An isoleucine on a helix of the target, acylphosphatase from Niabella, lies among four side chains of the starting nanobody (VHH), with acidic residues nearby on the same helix. The structures and binding effects described here are all computed, and none has been measured in an experiment.

Target sequence: MKTKKIVITGKVQGVFFRKSAKEQADIMGILGTAENQSDGSVLIYAAGDEEPLQRFTDWCRKGPANATVTQVEVTDVPETQEYRWFEILG

Starting nanobody: EVQLVESGGGLVQTGDSLRLSCAASGSTGIIYYMAWFRQAPGKQRELVARVTILDIINYADFAKVRFTISRDTAKQTVYLQMSSLRPEDTAVYYCAVNELGTPYWGQGTQVTVSS

The predicted pose of the binder on its target:
Amino acid sequence: MKTKKIVITGKVQGVFFRKSAKEQADIMGILGTAENQSDGSVLIYAAGDEEPLQRFTDWCRKGPANATVTQVEVTDVPETQEYRWFEILG
Amino acid sequence: EVQLVESGGGLVQTGDSLRLSCAASGSTGIIYYMAWFRQAPGKQRELVARVTILDIINYADFAKVRFTISRDTAKQTVYLQMSSLRPEDTAVYYCAVNELGTPYWGQGTQVTVSS
């Protein structure tokens, strides 16, 4: 299991990005969190096996229909937290 | 509303095997995953294993070698095969089903592993 920090930039807030990401994560076996940032980006911590995690990351590059994704920054991070599910943070 | 019935728990000896079953009924939407969690006294409920609609499986580190999750989609049933049981596996085991993003929980089945 690996963990990635994913920062999604563009028209990505107010377009159901976090809700859509949770749906994809639940289907793809990805644990973690999704959170809107004050700078307009969406921050996702995603944990899972390498192949499903890559599929999830690829989905983030497109996002839901009303989103316009201009950049996705992906960083490998240490597994310091055990997630029980994928959760939307306030 | 999804209803979940767990079975297969009980009192066993160290080194024994158990198979837990959980049958889901009343589903009207797509089930994204089925899972087993456990909760020992005084501890937080923790994921044991889950299997998604795409057959992607997640195991907790403690379960990877000794436990196997599987499902029978025709019966809407998820199983947990537990082997080489140890006293630290003593807990209430909960079935969980995620229907369209909403989790549903069973009432749990007790597993007690004696020395």

Residues are numbered sequentially along each chain, without an antibody numbering scheme. The isoleucine is target Ile27, and its partners are Tyr32 from the binder's CDR1 loop and Thr52, Ile53 and Leu54 from CDR2. The binder's framework meets target Arg84 and Trp85. Every replacement is made in the binder, and each mutant is compared with the parent sequence, the best design so far.

## Leu54 to Gly

Changing Leu54 to Gly in CDR2 is predicted to impair binding severely. The leucine rests against target Ile27, whereas the mutant cannot be placed reliably on the target. Glycine removes a nonpolar side chain and loosens the backbone, and either effect could be responsible.

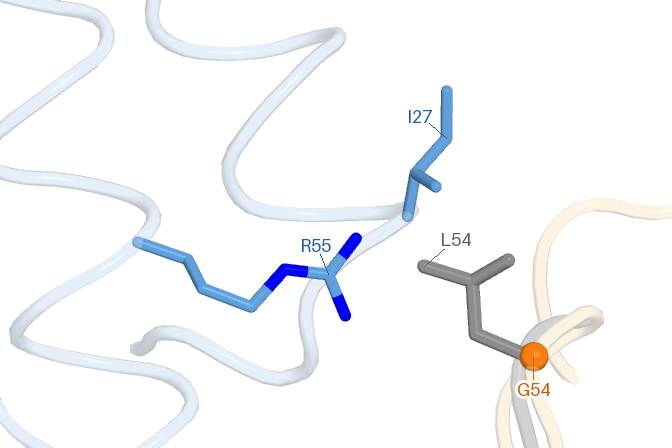
Leu54 to Gly, overlaid on the parent's pose, with the old side chain gray, the new residue orange and target Ile27 and Arg55 blue. Only one of the repeated predictions is pictured each time, with dashes for its possible hydrogen bonds; the description keeps to bonds found in a majority of the models.

## Tyr33 to Arg

The CDR1 mutant Tyr33 to Arg comes out far behind in the prediction. The tyrosine lies against target Asp26. Although arginine could in principle pair with that acid, no dependable bound structure emerges, suggesting that a ring serves better here than a positive charge.

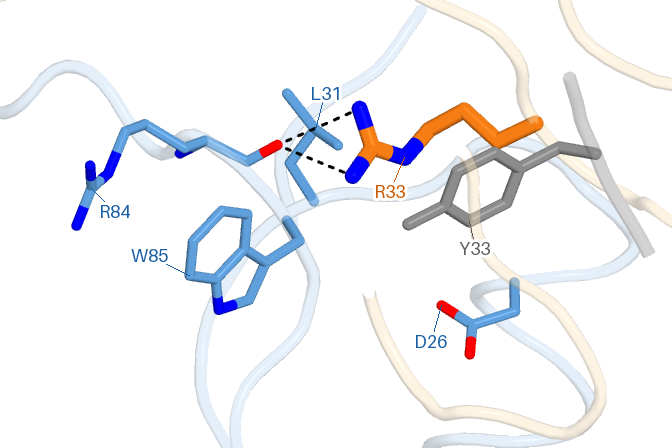
Tyr33 to Arg, with target Asp26, Leu31, Arg84 and Trp85.

## Tyr32 to Met, Ile56 to Ser

Together, Tyr32 to Met and Ile56 to Ser greatly impair predicted binding. In the parent sequence, Tyr32 hydrogen-bonds to target Glu23 and covers Asp26 and Ile27, while CDR2's Ile56 meets target Met28 and Pro52. Serine seems poorly suited to that nonpolar pair, but the mutant's placement is uncertain and the two effects cannot be separated.

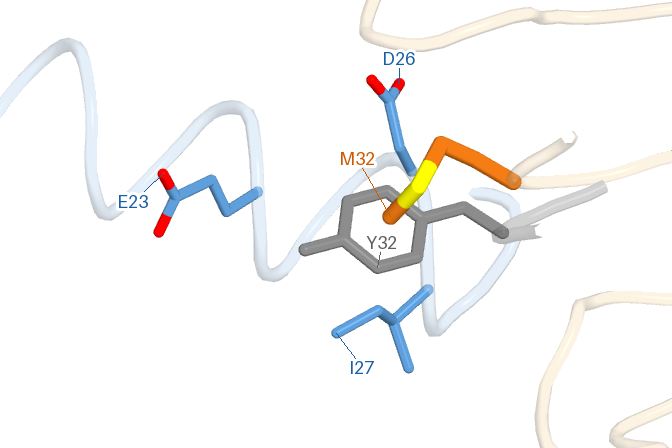
Tyr32 to Met, with target Glu23, Asp26 and Ile27.

## Asn58 to Asp

With Asn58 to Asp in CDR2, the design falls far behind in the prediction. Asparagine hydrogen-bonds to the backbone of target Gly29, and the mutant finds no convincing binding position. Aspartate has a similar shape but is charged and lacks the amide's hydrogen-bond donor, which this backbone contact may need.

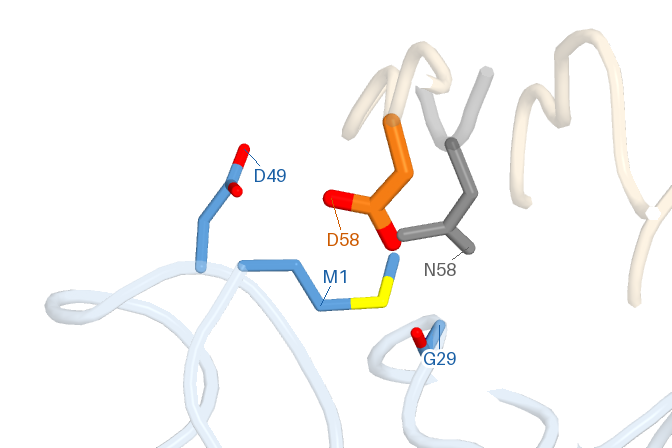
Asn58 to Asp, with target Met1, Gly29 and Asp49.

## Ile57 to Tyr, Asn98 to Tyr

Combining Ile57 to Tyr in CDR2 with Asn98 to Tyr in CDR3 is predicted to impair binding sharply. The original residues only graze target Asp49 and Asp26, respectively. One of the new rings may not fit, but without a reliable model of the complex the cause stays open.

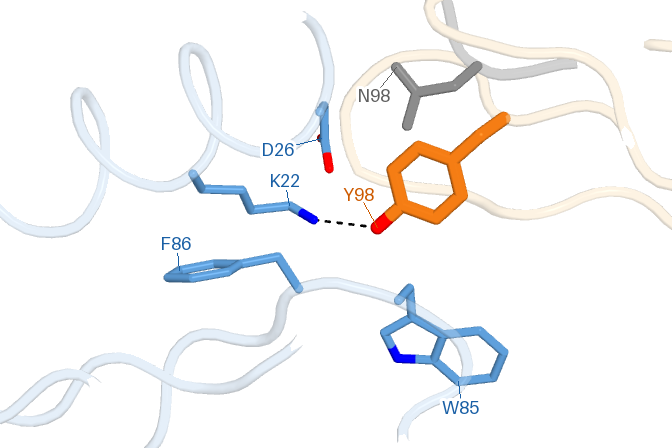
Asn98 to Tyr, with target Lys22, Asp26, Trp85 and Phe86.

## Tyr32 to Asn

Tyr32 to Asn is predicted to improve binding, and this mutant succeeds the starting design as the parent sequence. The small amide gives up the tyrosine's hydrogen bond to target Glu23 and only brushes Asp26 and Ile27. These reduced contacts do not explain the gain, though they imply that the ring is dispensable in this background.

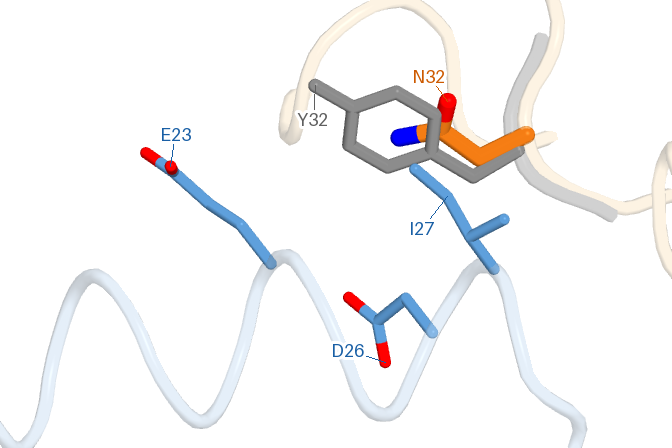
Tyr32 to Asn, with target Glu23, Asp26 and Ile27.

## Tyr33 to Trp

The replacement Tyr33 to Trp comes out ahead in the prediction and is carried forward. Tryptophan keeps the contact with target Asp26, adds a hydrogen bond to it and reaches target Trp85. Binder Pro103 also settles against Trp85, while binder Asp61 loses both a backbone hydrogen bond and a like-charge encounter with target Glu82. The indole probably suits this spot because it combines a donor with a broad aromatic face, which arginine lacks.

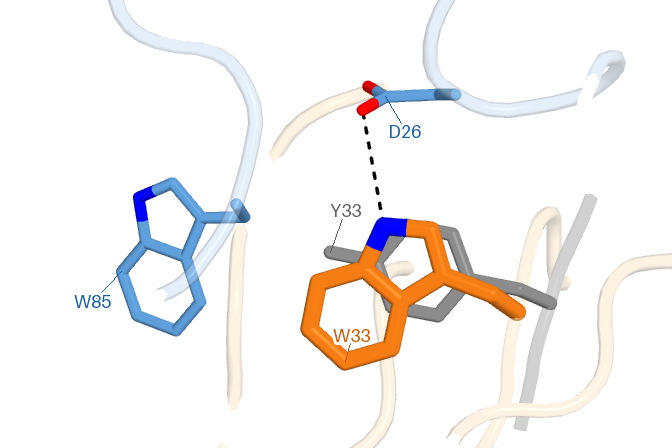
Tyr33 to Trp, with target Asp26 and Trp85.

## Leu54 to Trp

Predicted binding is badly impaired by Leu54 to Trp. Leucine sits against target Ile27, but the tryptophan mutant has no well-defined bound position. Since glycine also fares poorly, the site appears to favor a nonpolar side chain of intermediate size.

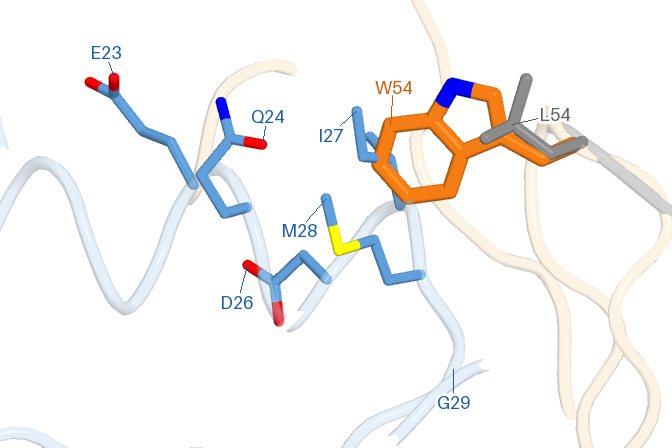
Leu54 to Trp, overlaid on the parent's pose, near target residues including Asp26, Ile27 and Met28.

## Asn32 to Tyr, Tyr59 to Leu

Asn32 to Tyr with Tyr59 to Leu is predicted to improve binding, and both enter the parent sequence. Asn32 by now leans on target Ile27; the restored tyrosine also covers Glu23 and Asp26 and regains its hydrogen bond to Glu23. In CDR2, Tyr59 skims target Met1, whereas leucine makes no consistent contact. The gain could come from either replacement, especially as removing Tyr32 was favorable in an earlier background.

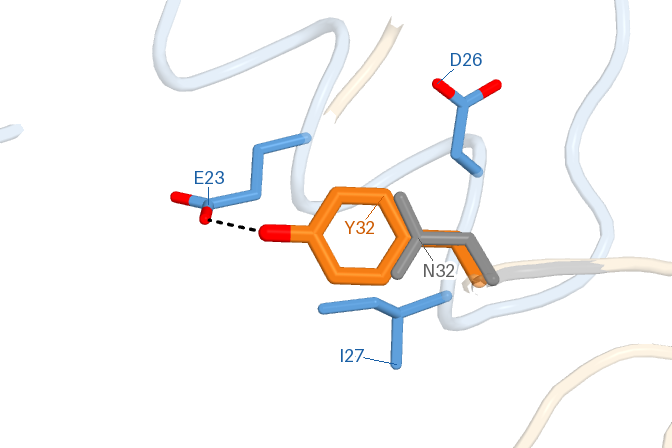
Asn32 to Tyr, with target Glu23, Asp26 and Ile27.

## Thr52 to Pro

The prediction puts Thr52 to Pro far behind. Threonine touches target Ile27 and hydrogen-bonds to its backbone, while the mutant yields no trustworthy complex. Proline has neither a hydroxyl nor a backbone NH, and its ring may also distort CDR2.

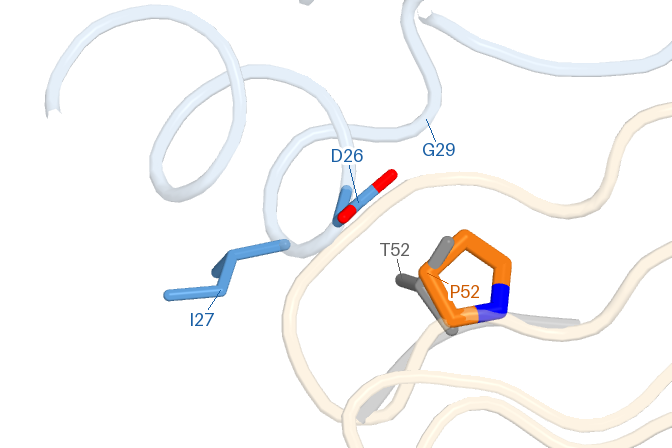
Thr52 to Pro, overlaid on the parent's pose, with target Asp26, Ile27 and Gly29.

## Gly101 to Gln

In CDR3, Gly101 to Gln is predicted to impair binding greatly. Glycine makes only glancing contact with target Lys22 and Asp26. Glutamine lies against Lys22 and forms a backbone hydrogen bond with it, and binder Asn98 gains a hydrogen bond to Asp26. The added contacts do not account for the loss; perhaps the loop depends on glycine's small size or backbone freedom.

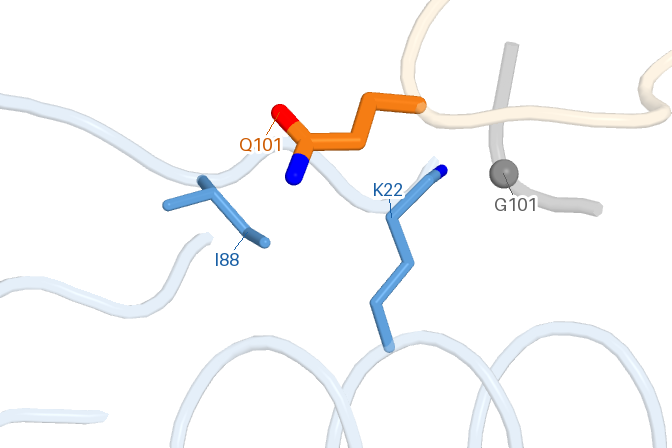
Gly101 to Gln, with the parent overlaid on the new pose, beside target Lys22 and Ile88.

## Ile57 to Val

Ile57 to Val comes out about level in the prediction and is not kept. Both side chains scarcely reach target Asp49, so shortening this one by a carbon probably removes little from the interface.

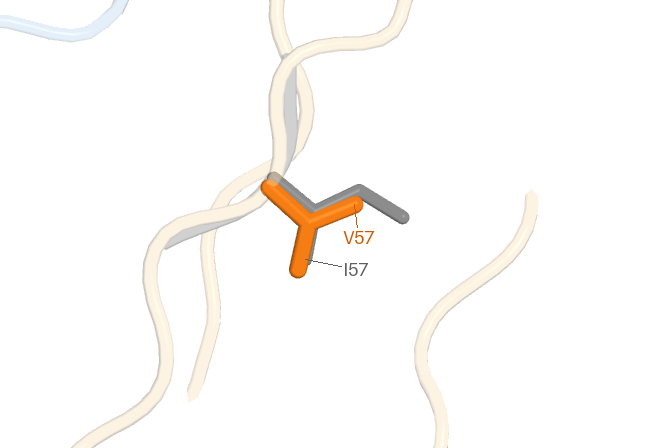
Ile57 to Val, with no target residue close enough to draw.

## Pro103 to Leu

Changing Pro103 to Leu in CDR3 leaves predicted binding essentially unchanged, and proline stays. Either residue presses against target Trp85. Binder Trp33 loses its own contact with Trp85 as binder Asn98 gains a hydrogen bond to target Asp26, changes that may offset each other.

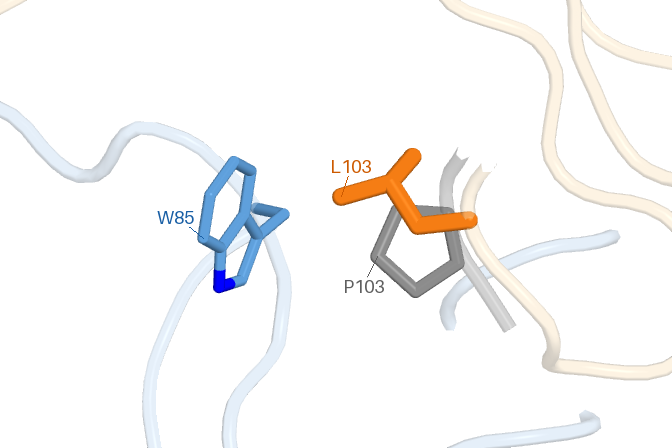
Pro103 to Leu, with target Trp85.

## Ile53 to Val, Gly101 to Glu

The mutant carrying Ile53 to Val and Gly101 to Glu comes out far behind in the prediction. Valine retains little of the isoleucine's contact with target Ile27, and binder Ile56 parts from target Pro52. Glu101 touches target Ile88 and makes a backbone hydrogen bond to Lys22, while binder Asn98 again bonds to target Asp26. Looser CDR2 packing and the loss of glycine are both plausible causes.

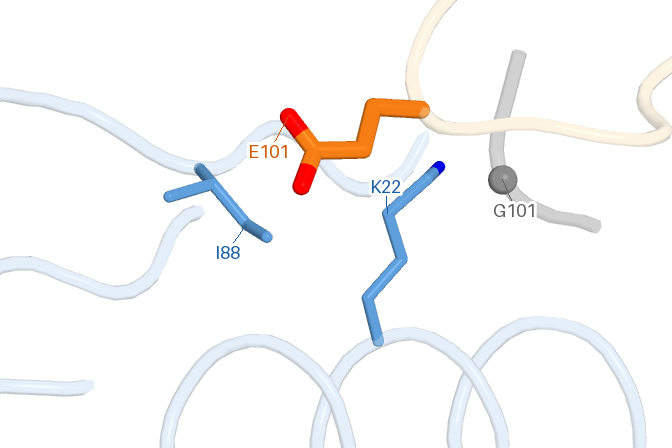
Gly101 to Glu, with the parent overlaid on the new pose, beside target Lys22 and Ile88.

## Tyr32 to Thr, Ile57 to Thr

Pairing Tyr32 to Thr with Ile57 to Thr is predicted to impair binding. Thr32 loses the hydrogen bond to target Glu23 and hardly reaches Asp26 and Ile27, while position 57 stays at the fringe of target Asp49. Binder Ile56 loses target Pro52, although Asn98 gains its bond to target Asp26. Reduced packing may matter, but the earlier gain with Asn32 cautions against blaming the missing ring alone.

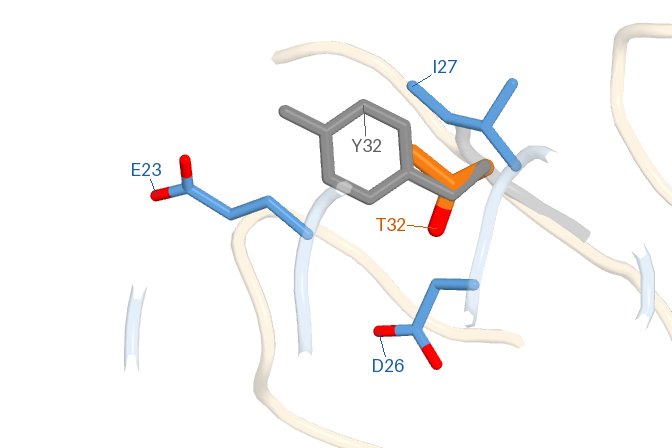
Tyr32 to Thr, with target Glu23, Asp26 and Ile27.

## Tyr32 to Trp, Gly101 to Thr

Tyr32 to Trp together with Gly101 to Thr severely impairs predicted binding. Tryptophan covers the same target residues as tyrosine without the hydrogen bond to Glu23, and Thr101 just grazes target Lys22. Target Asp26 gains a salt bridge from binder Arg50 and a hydrogen bond from Asn98. However, binder Thr52 and Ile53 lose their packing against target Ile27, as does Ile56 against Pro52. The polar gains apparently fail to compensate, though neither replacement can be singled out.

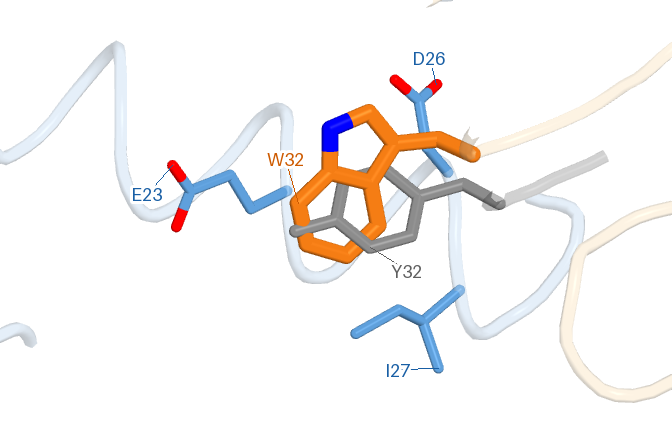
Tyr32 to Trp, with target Glu23, Asp26 and Ile27.

## Ile57 to Phe

Ile57 to Phe makes little difference to predicted binding, so the parent sequence stands. Binder Asn58 gains packing against target Gly29, but the ring, like isoleucine, has only marginal contact with target Asp49. Tolerance of both valine and phenylalanine suggests that position 57 lies outside the close-fitting interface.

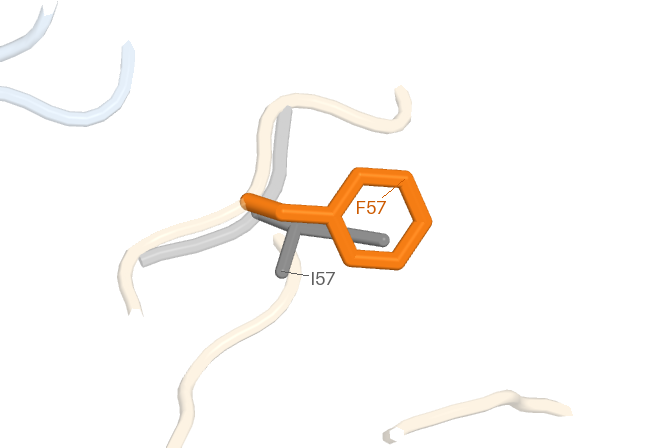
Ile57 to Phe, with no target residue near enough to show.

## Arg50 to Asn

Arg50 to Asn in CDR2 comes out ahead in the prediction and joins the parent sequence. The arginine, which initially hydrogen-bonded to the backbone of target Ile30, now only skirts that residue and others, including Asp26 and Trp85. Asparagine fits against target Gly29 and hydrogen-bonds to its backbone.

The binder also shifts. Its Trp33 and Phe37 meet target Leu31, and its Gln44 meets target Glu82. In exchange, binder Tyr32 and Phe37 lose their packing against target Glu23 and Trp85, respectively, and Trp33 loses its hydrogen bond to Asp26. The shorter side chain may let the two surfaces seat more closely.

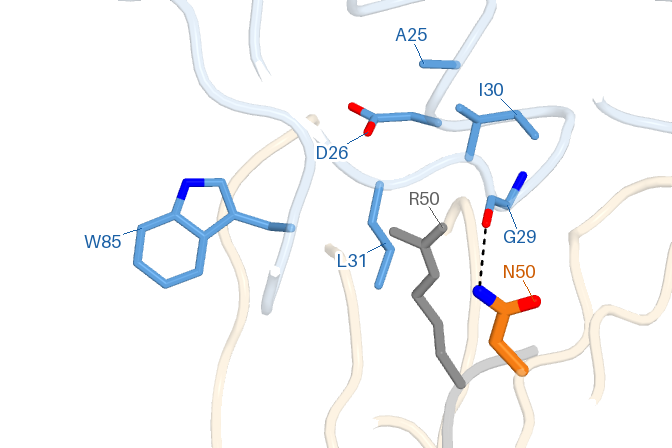
Arg50 to Asn, with target Ala25, Asp26, Gly29, Ile30, Leu31 and Trp85.

## Ile57 to Val with Asn50

In this new background, Ile57 to Val again comes out roughly even in the prediction and is not adopted. Either residue lightly brushes target Asp49 and Pro52, so the position seems to remain peripheral after the shift.

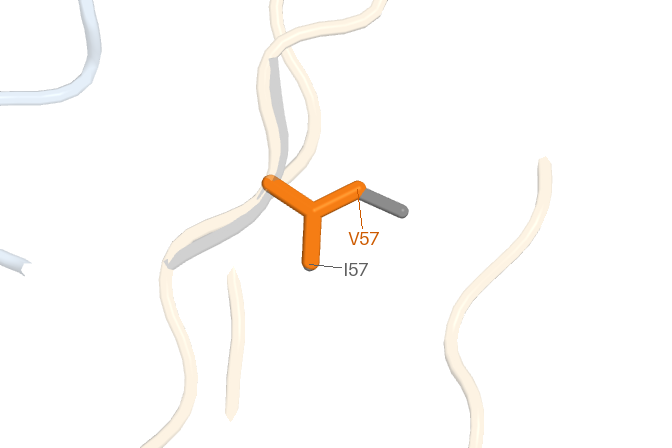
Ile57 to Val, with no target residue within drawing distance.

## The resulting design

The best design carries Tyr33 to Trp, Arg50 to Asn and Tyr59 to Leu. It comes out far ahead of the starting nanobody in the prediction, and its interface is modelled with confidence.

Final sequence: EVQLVESGGGLVQTGDSLRLSCAASGSTGIIYWMAWFRQAPGKQRELVANVTILDIINLADFAKVRFTISRDTAKQTVYLQMSSLRPEDTAVYYCAVNELGTPYWGQGTQVTVSS

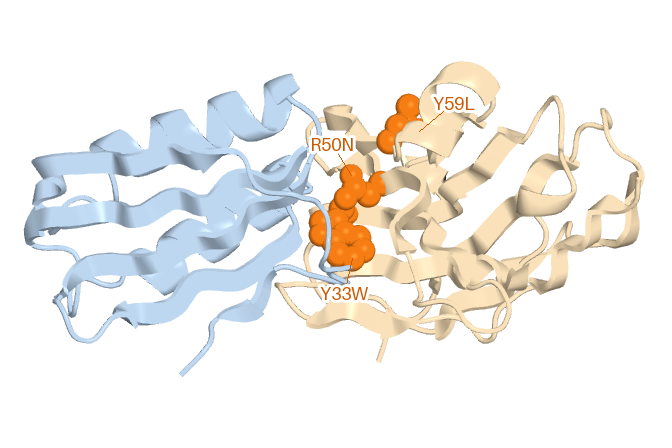
The whole final complex, with the target pale blue, the binder pale orange and the side chains that differ from the start as orange spheres.

## What this target asks of a binder

The predictions favor close nonpolar packing around target Ile27, Met28 and Pro52, supplied by binder Thr52, Ile53, Leu54 and Ile56. Next to this patch they favor short, neutral polar side chains: binder Asn50, Thr52 and Asn58 all hydrogen-bond to the target backbone from Ile27 to Gly29. At binder position 33 they prefer a large aromatic ring, which in the final model spans target Asp26, Leu31 and Trp85. Binder Tyr32 also covers the helix, although its value appears to depend on the surrounding sequence.

Around this core, target Trp85 accepts proline or leucine at binder position 103, and position 57 tolerates several nonpolar residues. The modelled framework adds Phe37 and Leu47 against target Leu31 and a salt bridge from Lys64 to target Asp49, though no replacement tests these contacts.

The predictions argue against glycine or tryptophan at binder position 54, proline at 52, arginine at 33 and aspartate at 58. They also favor keeping Gly101, since every mutant that replaces it falls far behind, even with extra hydrogen bonds. Above all, they discourage gaining polar contacts at the expense of the fit around target Ile27.